# Nanobody edits against bacterial ribosomal protein uL6

Target, bacterial large ribosomal subunit protein uL6: MSRIGKQPVKVPSDVKVAINNKAIEIKGLKGTLNLTVHPSIDVEYALGSQQIIVKRSSDEKRFKALHGLTRALLANMMIGIMRGFSKDIEIVGLGYNAKIQGNTLVLSLGFSHPVHMEIPKDIKVEVKNPTNPAKLTISGTDKQLVGQFSAMIKAKKPSEPYKGMGVKYAGEVIRRKAGKAMSSGG

Starting nanobody, numbered sequentially like the target: QVQLVESGGGLVQAGGSLRLSCAASGLTGSIYTTGWFRQAPGKEREFVAAITLDGITDYADSVKGRFTISRDNSKNTQYLQMNSLKPEDTAVYYCAANRSLIMDTEGAYQYWGQGTQVTVSS

Here is the predicted structure of the unmutated complex.
């Protein structure tokens, strides 16, 4: 018995788990998540202890790695379905703003036209302050999707070091450099 | 809305090497597994190699020791290094991705590239 490979995934009381062979469905306050595991990995729901037990068929390095990945993904799914994942974003600059039109995030970032970004199905965007700094919260049940969408927003106009204008994560420190204005003066 | 684009195919002599690339675009956040399948003329598409988001690999027996799959998460790109190529490796190679941890089963893959031709001359 591997100590690390035997740690169960705790299931919060409000989460419903359905396991059909290798397919796992998890329903909670924030929605439904699914994972299909590798055939060499067995997953059991121990209802009495409210735990998901992840087992492997072999001690080979590859199957130990698959076991660890499966456990990590299930643990993240529990966090996502109950609390969610979020990223806070600030958009700094005169005339910059953010608003939501239907299912579209609309950013004014000093370009000749606004930037339109369709909000993914499992992502919620909250505009806490629409302008200078614009403040957004990106949230959802899927950690990777929240991170990816947040990174896509930041990539539209990354903060630059000379004026500090652009998109940054909340709490991110942008080092201001007065001497670098000539190098960025494209 | 995940799009996969292969590159790196071409003509190579037996014993040579080729490196295929697969660039993913769109929202790839819940893609856990990416891989390669190939289809030779007149044959069914077959598994070649796959890799999980944290680097766990699987290979078809016919390519073990000759092919290496890898990924660069910063570029949303995966690679298939093909060494010691043989004429029987001639096929259209397809990049594929799926939202499960199943690696070697075609039906588990939801997203597919258009394919890139690899031709190994004797």
């Amino acid at each position: 018995m591997s100590r690390i490979g035997k740690q169960p995934v705790k299931v919060p009381s409000d989460v419903k788990v359905a396991i059909n062979n290798k397919a796992i469905e998890i329903k909670g306050l924030k929605g439904t998540l699914n994972l299909t595991v590798h055939p060499s990995i067995d997953v059991e729901y121990a209802l009495g202890s409210q735990q998901i037990i992840v087992k492997r068929s072999s001690d080979e390095k590859r199957f130990k790695a698959l076991h660890g990945l499966t456990r990590a993904l299930l643990a993240n799914m529990m966090i996502g379905i109950m609390r969610g994942f979020s990223k806070d974003i600030e958009i700094v600059g005169l005339g910059y703003n953010a608003k939501i039109q239907g299912n579209t995030l609309v950013l004014s970032l000093g370009f000749s036209h606004p930037v339109h970004m369709e909000i993914p199905k499992d992502i919620k965007v909250e505009v806490k302050n629409p302008t200078n700094p614009a403040k957004l919260t990106i949230s959802g049940t899927d950690k990777q999707l929240v991170g990816q969408f947040s990174a896509m927003i930041k990539a539209k106009k990354p903060s630059e070091p000379y004026k500090g204008m652009g998109v940054k994560y909340a709490g991110e420190v942008i080092r201001r450099k007065a001497g670098k204005a000539m190098s960025s003066g494209g | 809305q995940v799009q996969l684009v292969e590159s790196g195919g071409g003509l190579v002599q037996a014993g040579g090497s080729l490196r295929l690339s697969c660039a993913a675009s769109g929202l790839t956040g819940s893609i856990y597994t990416t891989g390669w399948f190939r289809q030779a003329p007149g044959k069914e598409r077959e598994f070649v190699a796959a890799i999980t988001l944290d680097g766990i690999t699987d290979y078809a027996d016919s390519v073990k020791g000759r092919f290496t799959i890898s990924r660069d998460n910063s570029k949303n790109t995966q690679y298939l290094q093909m060494n010691s190529l043989k004429p029987e490796d001639t096929a259209v190679y397809y990049c594929a991705a799926n939202r499960s941890l199943i690696m070697d089963t075609e039906g588990a893959y939801q997203y597919w590239g258009q394919g890139t031709q690899v031709t190994v001359s004797s």

All structures and outcomes here come from computer prediction, and none is measured in an experiment.

## 1. S30N and S100K

In the starting binder, Ser30 in CDR1 hydrogen-bonds to target Asp142, and Ser100 in CDR3 rests against target Thr36. With S30N and S100K together, the modelled interface deteriorates sharply. No reliable pose emerges. Either larger side chain may crowd its site, but their effects cannot be separated.

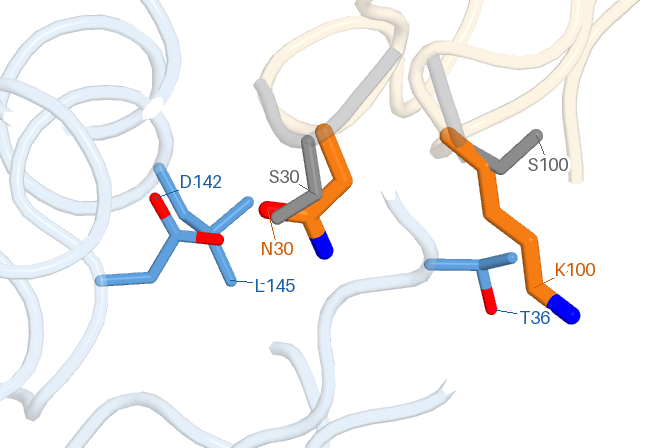
S30N and S100K laid onto the earlier pose near target Thr36, Asp142 and Leu145, with old side chains gray, new ones orange and target residues blue. The close-ups each come from a single predicted structure, whose polar contacts are dashed; the description keeps to bonds found in a majority of the models.

## 2. L27S and G29M

This candidate carries L27S and G29M in CDR1, where Leu27 lies against target Pro120, Leu145, Gln148 and Met152, and the Gly29 backbone bonds to Gln148. The modelled interface is about as good as before, and the edits are not kept.

Ser27 hydrogen-bonds to target Gln148, while Met29 finds no stable contact. Binder Thr28 and Ile31 gain packing on the helix bearing Gln148, but Ser30 and Tyr32 lose their contacts, so gains and losses may cancel.

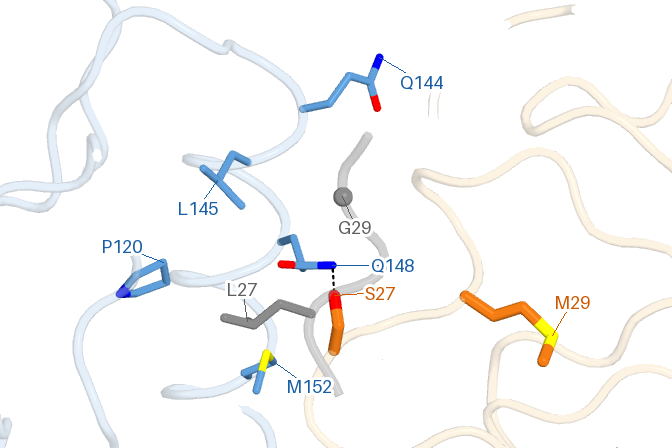
L27S and G29M with target Pro120, Gln144, Leu145, Gln148 and Met152.

## 3. L27H and T57Q

L27H replaces the same leucine, and T57Q changes a CDR2 residue whose backbone bonds to target Arg62. The pair is expected to hurt. His27 retains only target Pro120, Gln57 just grazes Arg62, and binder Asp58 stops packing on that arginine. Looser contact in either loop could account for the decline.

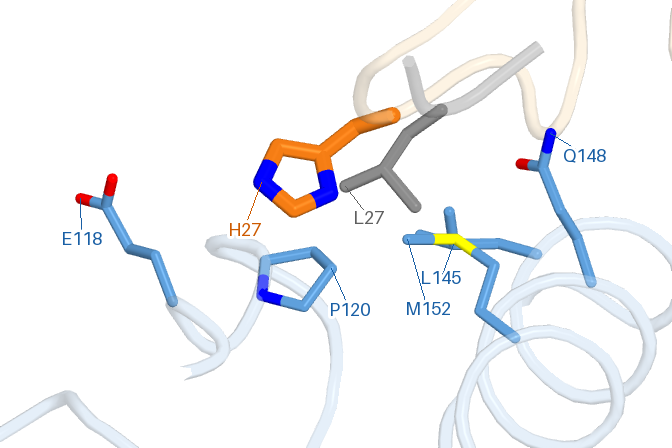
L27H with target Glu118, Pro120, Leu145, Gln148 and Met152.

## 4. D58N and L101E

The edits are D58N and L101E. Binder Asp58 forms a salt bridge with target Arg62, while Leu101 in CDR3 makes a backbone-to-backbone hydrogen bond with target Thr36 and nestles against Val37, His38, Leu69, Thr70 and Leu73. The modelled interface deteriorates greatly, and the binder's placement becomes uncertain. Removing the salt bridge and putting a charge in a largely nonpolar pocket are both plausible causes.

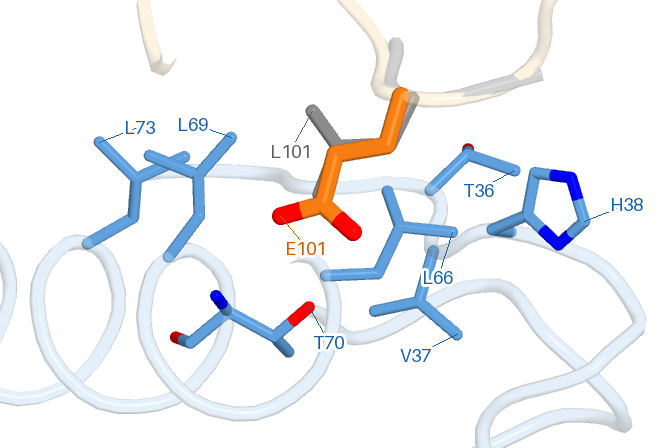
L101E laid onto the earlier pose, with target Thr36, Val37, His38, Leu69, Thr70 and Leu73.

## 5. I102T

Binder Ile102 packs against target Thr36, and I102T makes it smaller and more polar. This edit is expected to hurt. Thr102 only brushes target Thr36, Val37 and Pro39, and binder Leu27, Ile56 and Thr57 also lose contacts. The larger nonpolar side chain probably helps seat CDR3 along this target strand.

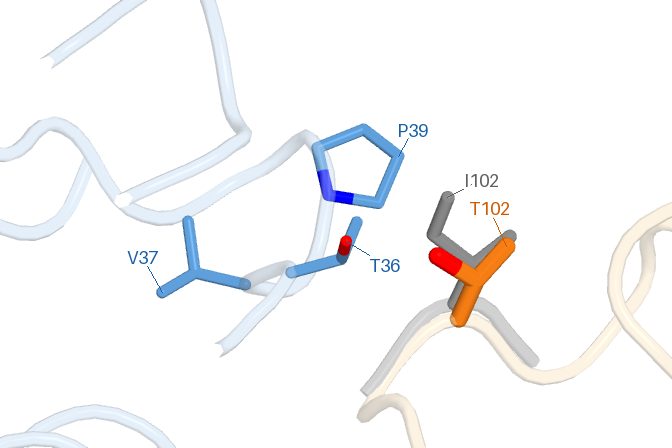
I102T with target Thr36, Val37 and Pro39.

## 6. S100G

S100G removes the binder side chain that rests on target Thr36. A large deterioration follows in the modelled interface, with no dependable pose. So small a contact hardly explains the loss, but glycine may loosen the backbone that positions neighbouring Leu101.

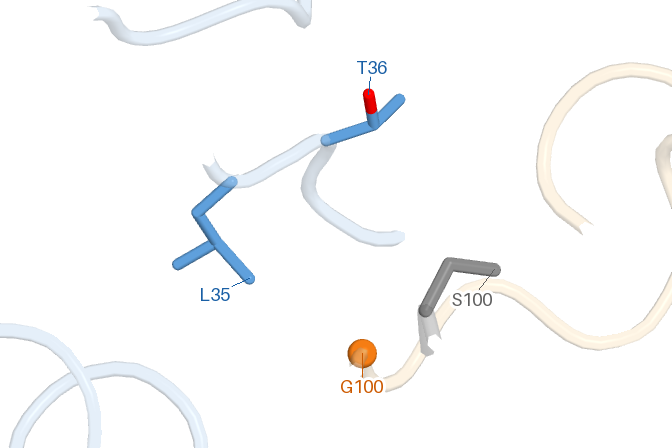
S100G with target Leu35 and Thr36.

## 7. T28L

Binder Thr28 hydrogen-bonds to target Gln148 through both backbone and side chain, and T28L takes away its hydroxyl. The modelled interface is essentially unchanged, so the starting nanobody remains the best design so far. Leu28 keeps the backbone bond, although binder Leu27 no longer packs on Gln148. The hydroxyl appears dispensable.

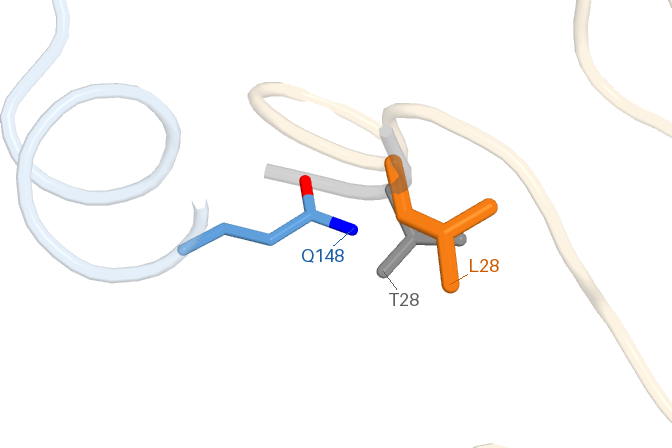
T28L with target Gln148.

## 8. L101Y

L101Y puts an aromatic ring where the binder's leucine fits between target Val37, His38 and the helix carrying Leu69 and Leu73. The edit is expected to hurt badly. The prediction no longer settles on a pose, possibly because tyrosine is too long and rigid for the pocket.

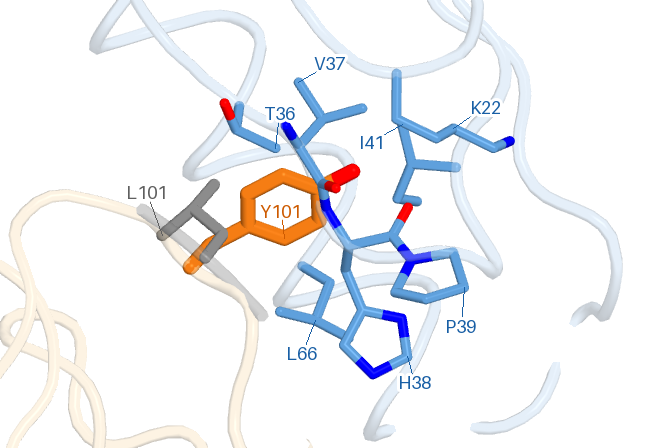
L101Y laid onto the earlier pose, with target Lys22, Thr36, Val37, His38, Pro39, Ile41 and Leu66.

## 9. I56Y

In CDR2, Ile56 lies against target Arg62, Ala65 and Leu66. With I56Y, the modelled interface deteriorates. Tyr56 keeps only Leu66, the backbone bonds from binder Thr57 and Thr28 disappear, and Leu27 leaves target Gln148. The ring probably fits this helical surface less closely than isoleucine does.

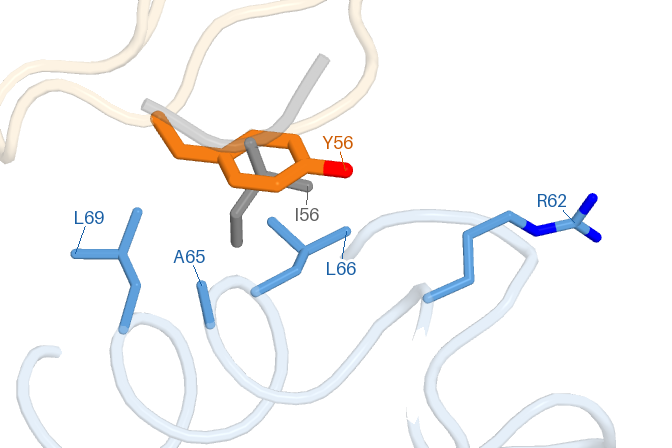
I56Y with target Arg62, Ala65, Leu66 and Leu69.

## 10. I56L

I56L keeps the size and nonpolar character of the binder residue on target Arg62, Ala65 and Leu66, but moves its branch point. It is expected to hurt. Leu56 also holds only Leu66, binder Thr57 loses its bond to Arg62, and Asp58 and Leu101 give up some packing. Together with the tyrosine result, this suggests that isoleucine's shape, branched next to the backbone, matters here.

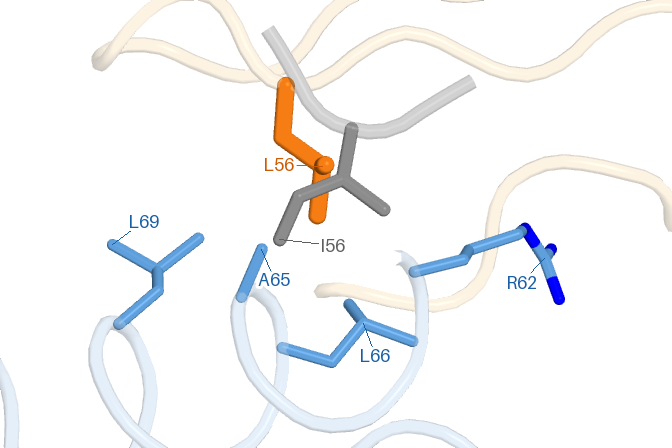
I56L with target Arg62, Ala65, Leu66 and Leu69.

## 11. L27W and Y32R

This candidate combines L27W, at the target patch around Pro120 and Leu145, with Y32R, which replaces a CDR1 ring resting on target Leu35 and Leu73. The modelled interface deteriorates severely and yields no trustworthy pose. Tryptophan may be too bulky, or arginine's charge may be unwelcome against the leucines.

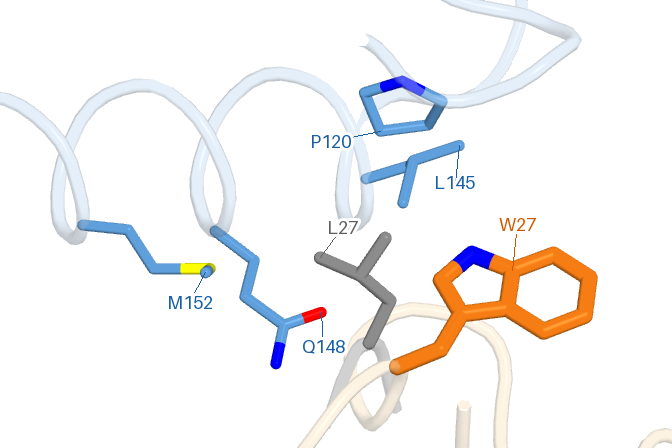
L27W laid onto the earlier pose, with target Pro120, Leu145, Gln148 and Met152.

## 12. Y32E

Y32E alone exchanges the binder's ring on target Leu35 and Leu73 for a carboxylate. It is expected to hurt a great deal. The binder again has no well-defined position. These leucines offer a charge no partner, so they probably need a broad, uncharged side chain to cover them.

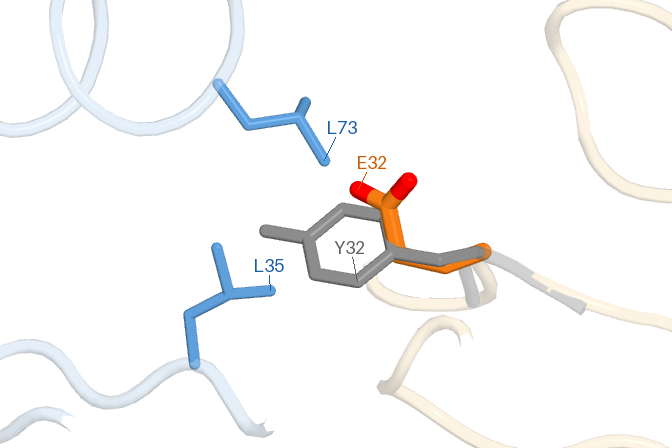
Y32E laid onto the earlier pose, with target Leu35 and Leu73.

## 13. T28I and T52I

T28I replaces the binder threonine bonded to target Gln148, and T52I replaces one in CDR2 that only skims target Leu66 and Leu69. The modelled interface improves, and this candidate becomes the best design so far.

Both isoleucines touch their sites only lightly, Ile28 without the former hydrogen bonds, and binder Asp54, Ile56 and Asp58 lose some packing. The contacts therefore do not explain the gain. A nonpolar residue at position 52 may suit the nearby leucines, but neither edit is tested alone.

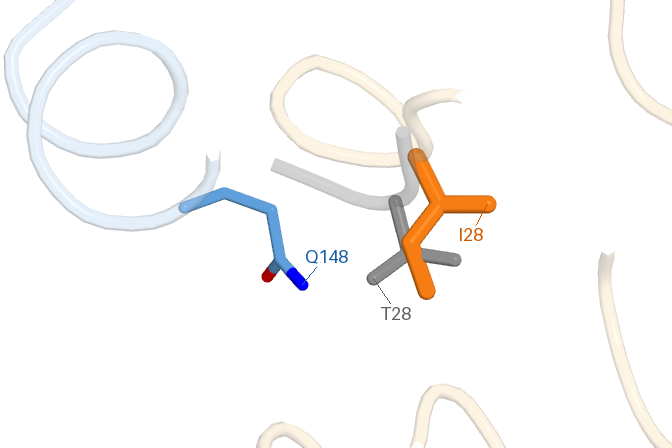
T28I with target Gln148.

## 14. L27N and L53F

L27N and L53F are added to the design carrying T28I and T52I. There, binder Leu27 contacts target Pro120, Leu145, Gln148, Phe149 and Met152, while Leu53 in CDR2 scarcely reaches Gln144. The combination is expected to hurt and is not kept.

Phe53 packs on target Leu69, Leu73 and Gln144, and binder Asp54 regains Leu69, but Asn27 has only faint contact with Pro120 and Leu145. The loss at position 27 may outweigh these gains, although the earlier tolerance of serine there leaves the cause uncertain.

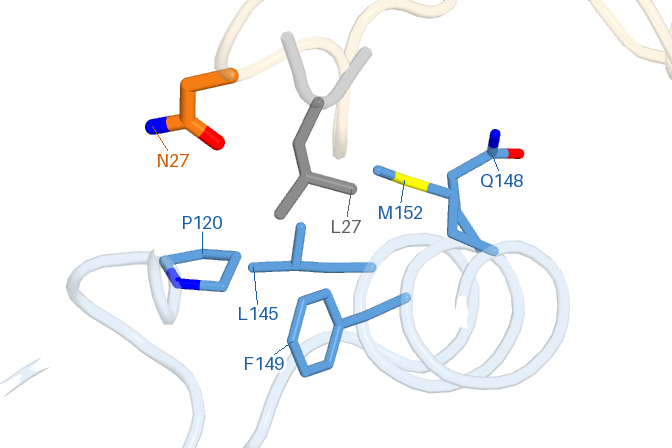
L27N with target Pro120, Leu145, Gln148, Phe149 and Met152.

## 15. L101K

In the best design so far, Leu101 bonds to the backbone of target Thr36 and packs against Val37, His38 and Leu73. L101K makes the modelled interface deteriorate drastically. No convincing pose remains, probably because lysine brings a long, charged side chain into a compact, mostly nonpolar site.

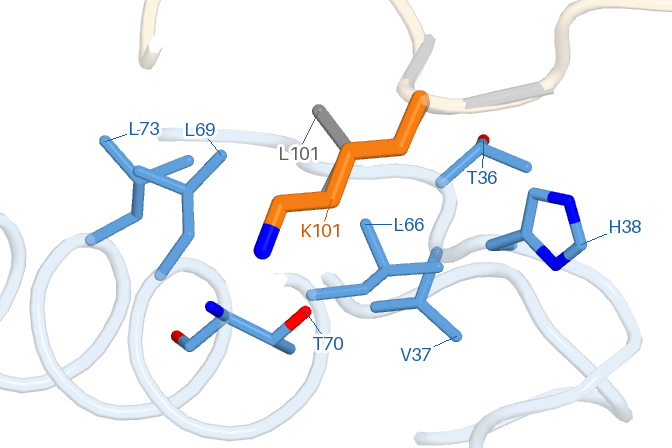
L101K laid onto the earlier pose, with target Thr36, Val37, His38, Leu69, Thr70 and Leu73.

## 16. S30G

S30G removes the binder side chain that hydrogen-bonds to target Asp142. The edit is expected to help, and it joins T28I and T52I in the best design so far.

Gly30 bonds to Asp142 through its backbone instead. Binder Leu53 now packs on target Gln144, and framework residues Asn73 and Ser74 reach target Gln148 and Ala151, while Leu27 loses Met152 and Ile102 loses Thr36. Glycine may let CDR1 settle closer, drawing the framework toward this helix.

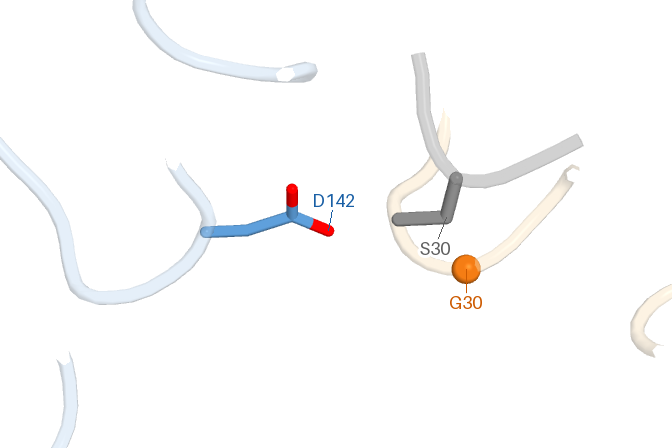
S30G with target Asp142.

## 17. L101F

Binder Leu101 now contacts target Leu35, Val37, His38 and Leu73 and retains its backbone bond to Thr36. L101F introduces a nonpolar ring, and the modelled interface deteriorates steeply. The pose is unresolved and the edit is dropped. Since phenylalanine fares as poorly as tyrosine, the pocket seems to select for shape as well as nonpolar character.

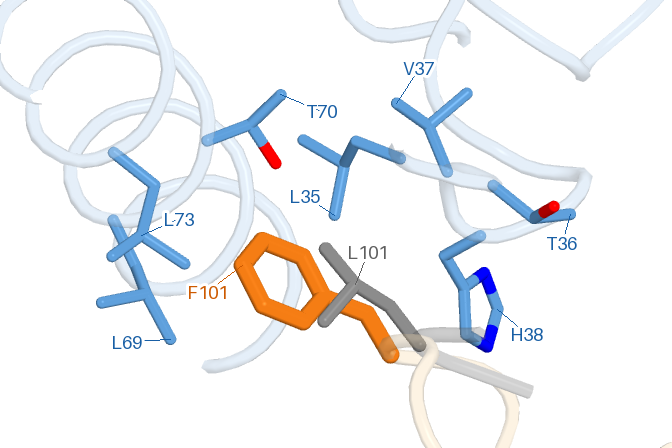
L101F with target Leu35, Thr36, Val37, His38, Leu69, Thr70 and Leu73.

## The resulting design

The best design overall carries T28I, S30G and T52I. Its modelled interface is far better than that of the starting nanobody and is predicted with confidence.

Final sequence: QVQLVESGGGLVQAGGSLRLSCAASGLIGGIYTTGWFRQAPGKEREFVAAIILDGITDYADSVKGRFTISRDNSKNTQYLQMNSLKPEDTAVYYCAANRSLIMDTEGAYQYWGQGTQVTVSS

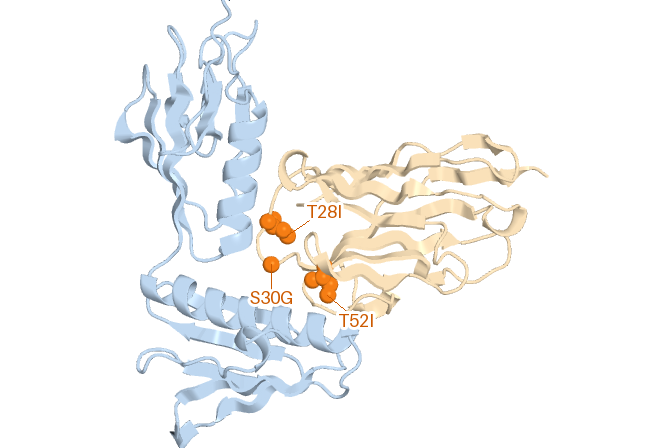
The whole final complex, with the target pale blue, the binder pale orange and the side chains that differ from the start as orange spheres.

## What the predictions favor against uL6

The predictions favor nonpolar side chains of the right shape on the target surface around Leu35, Val37 and Leu73. Binder position 101 prefers leucine, with its backbone bonded to target Thr36, and position 32 prefers tyrosine. Ser100 and Ile102 are best retained on either side of Leu101. On the target helix bearing Ala65, Leu66 and Leu69, isoleucine is favored at binder position 56. The final model also packs Ile52 on Leu69, though its benefit is seen only together with Ile28.

Around target Asp142 and Gln148, the predictions favor glycine at binder position 30, bonding to Asp142 through its backbone. In the final model, framework Asn73 and Asn76 hydrogen-bond to Gln148, and position 28 needs no hydroxyl. Leu27 covers target Pro120, Leu145 and Phe149 and is a reasonable choice, although it is never edited alone.

The changes to avoid, according to these models, are a charge or an aromatic ring at binder position 101, a charge at 32, glycine at 100, threonine at 102, and leucine or tyrosine at 56.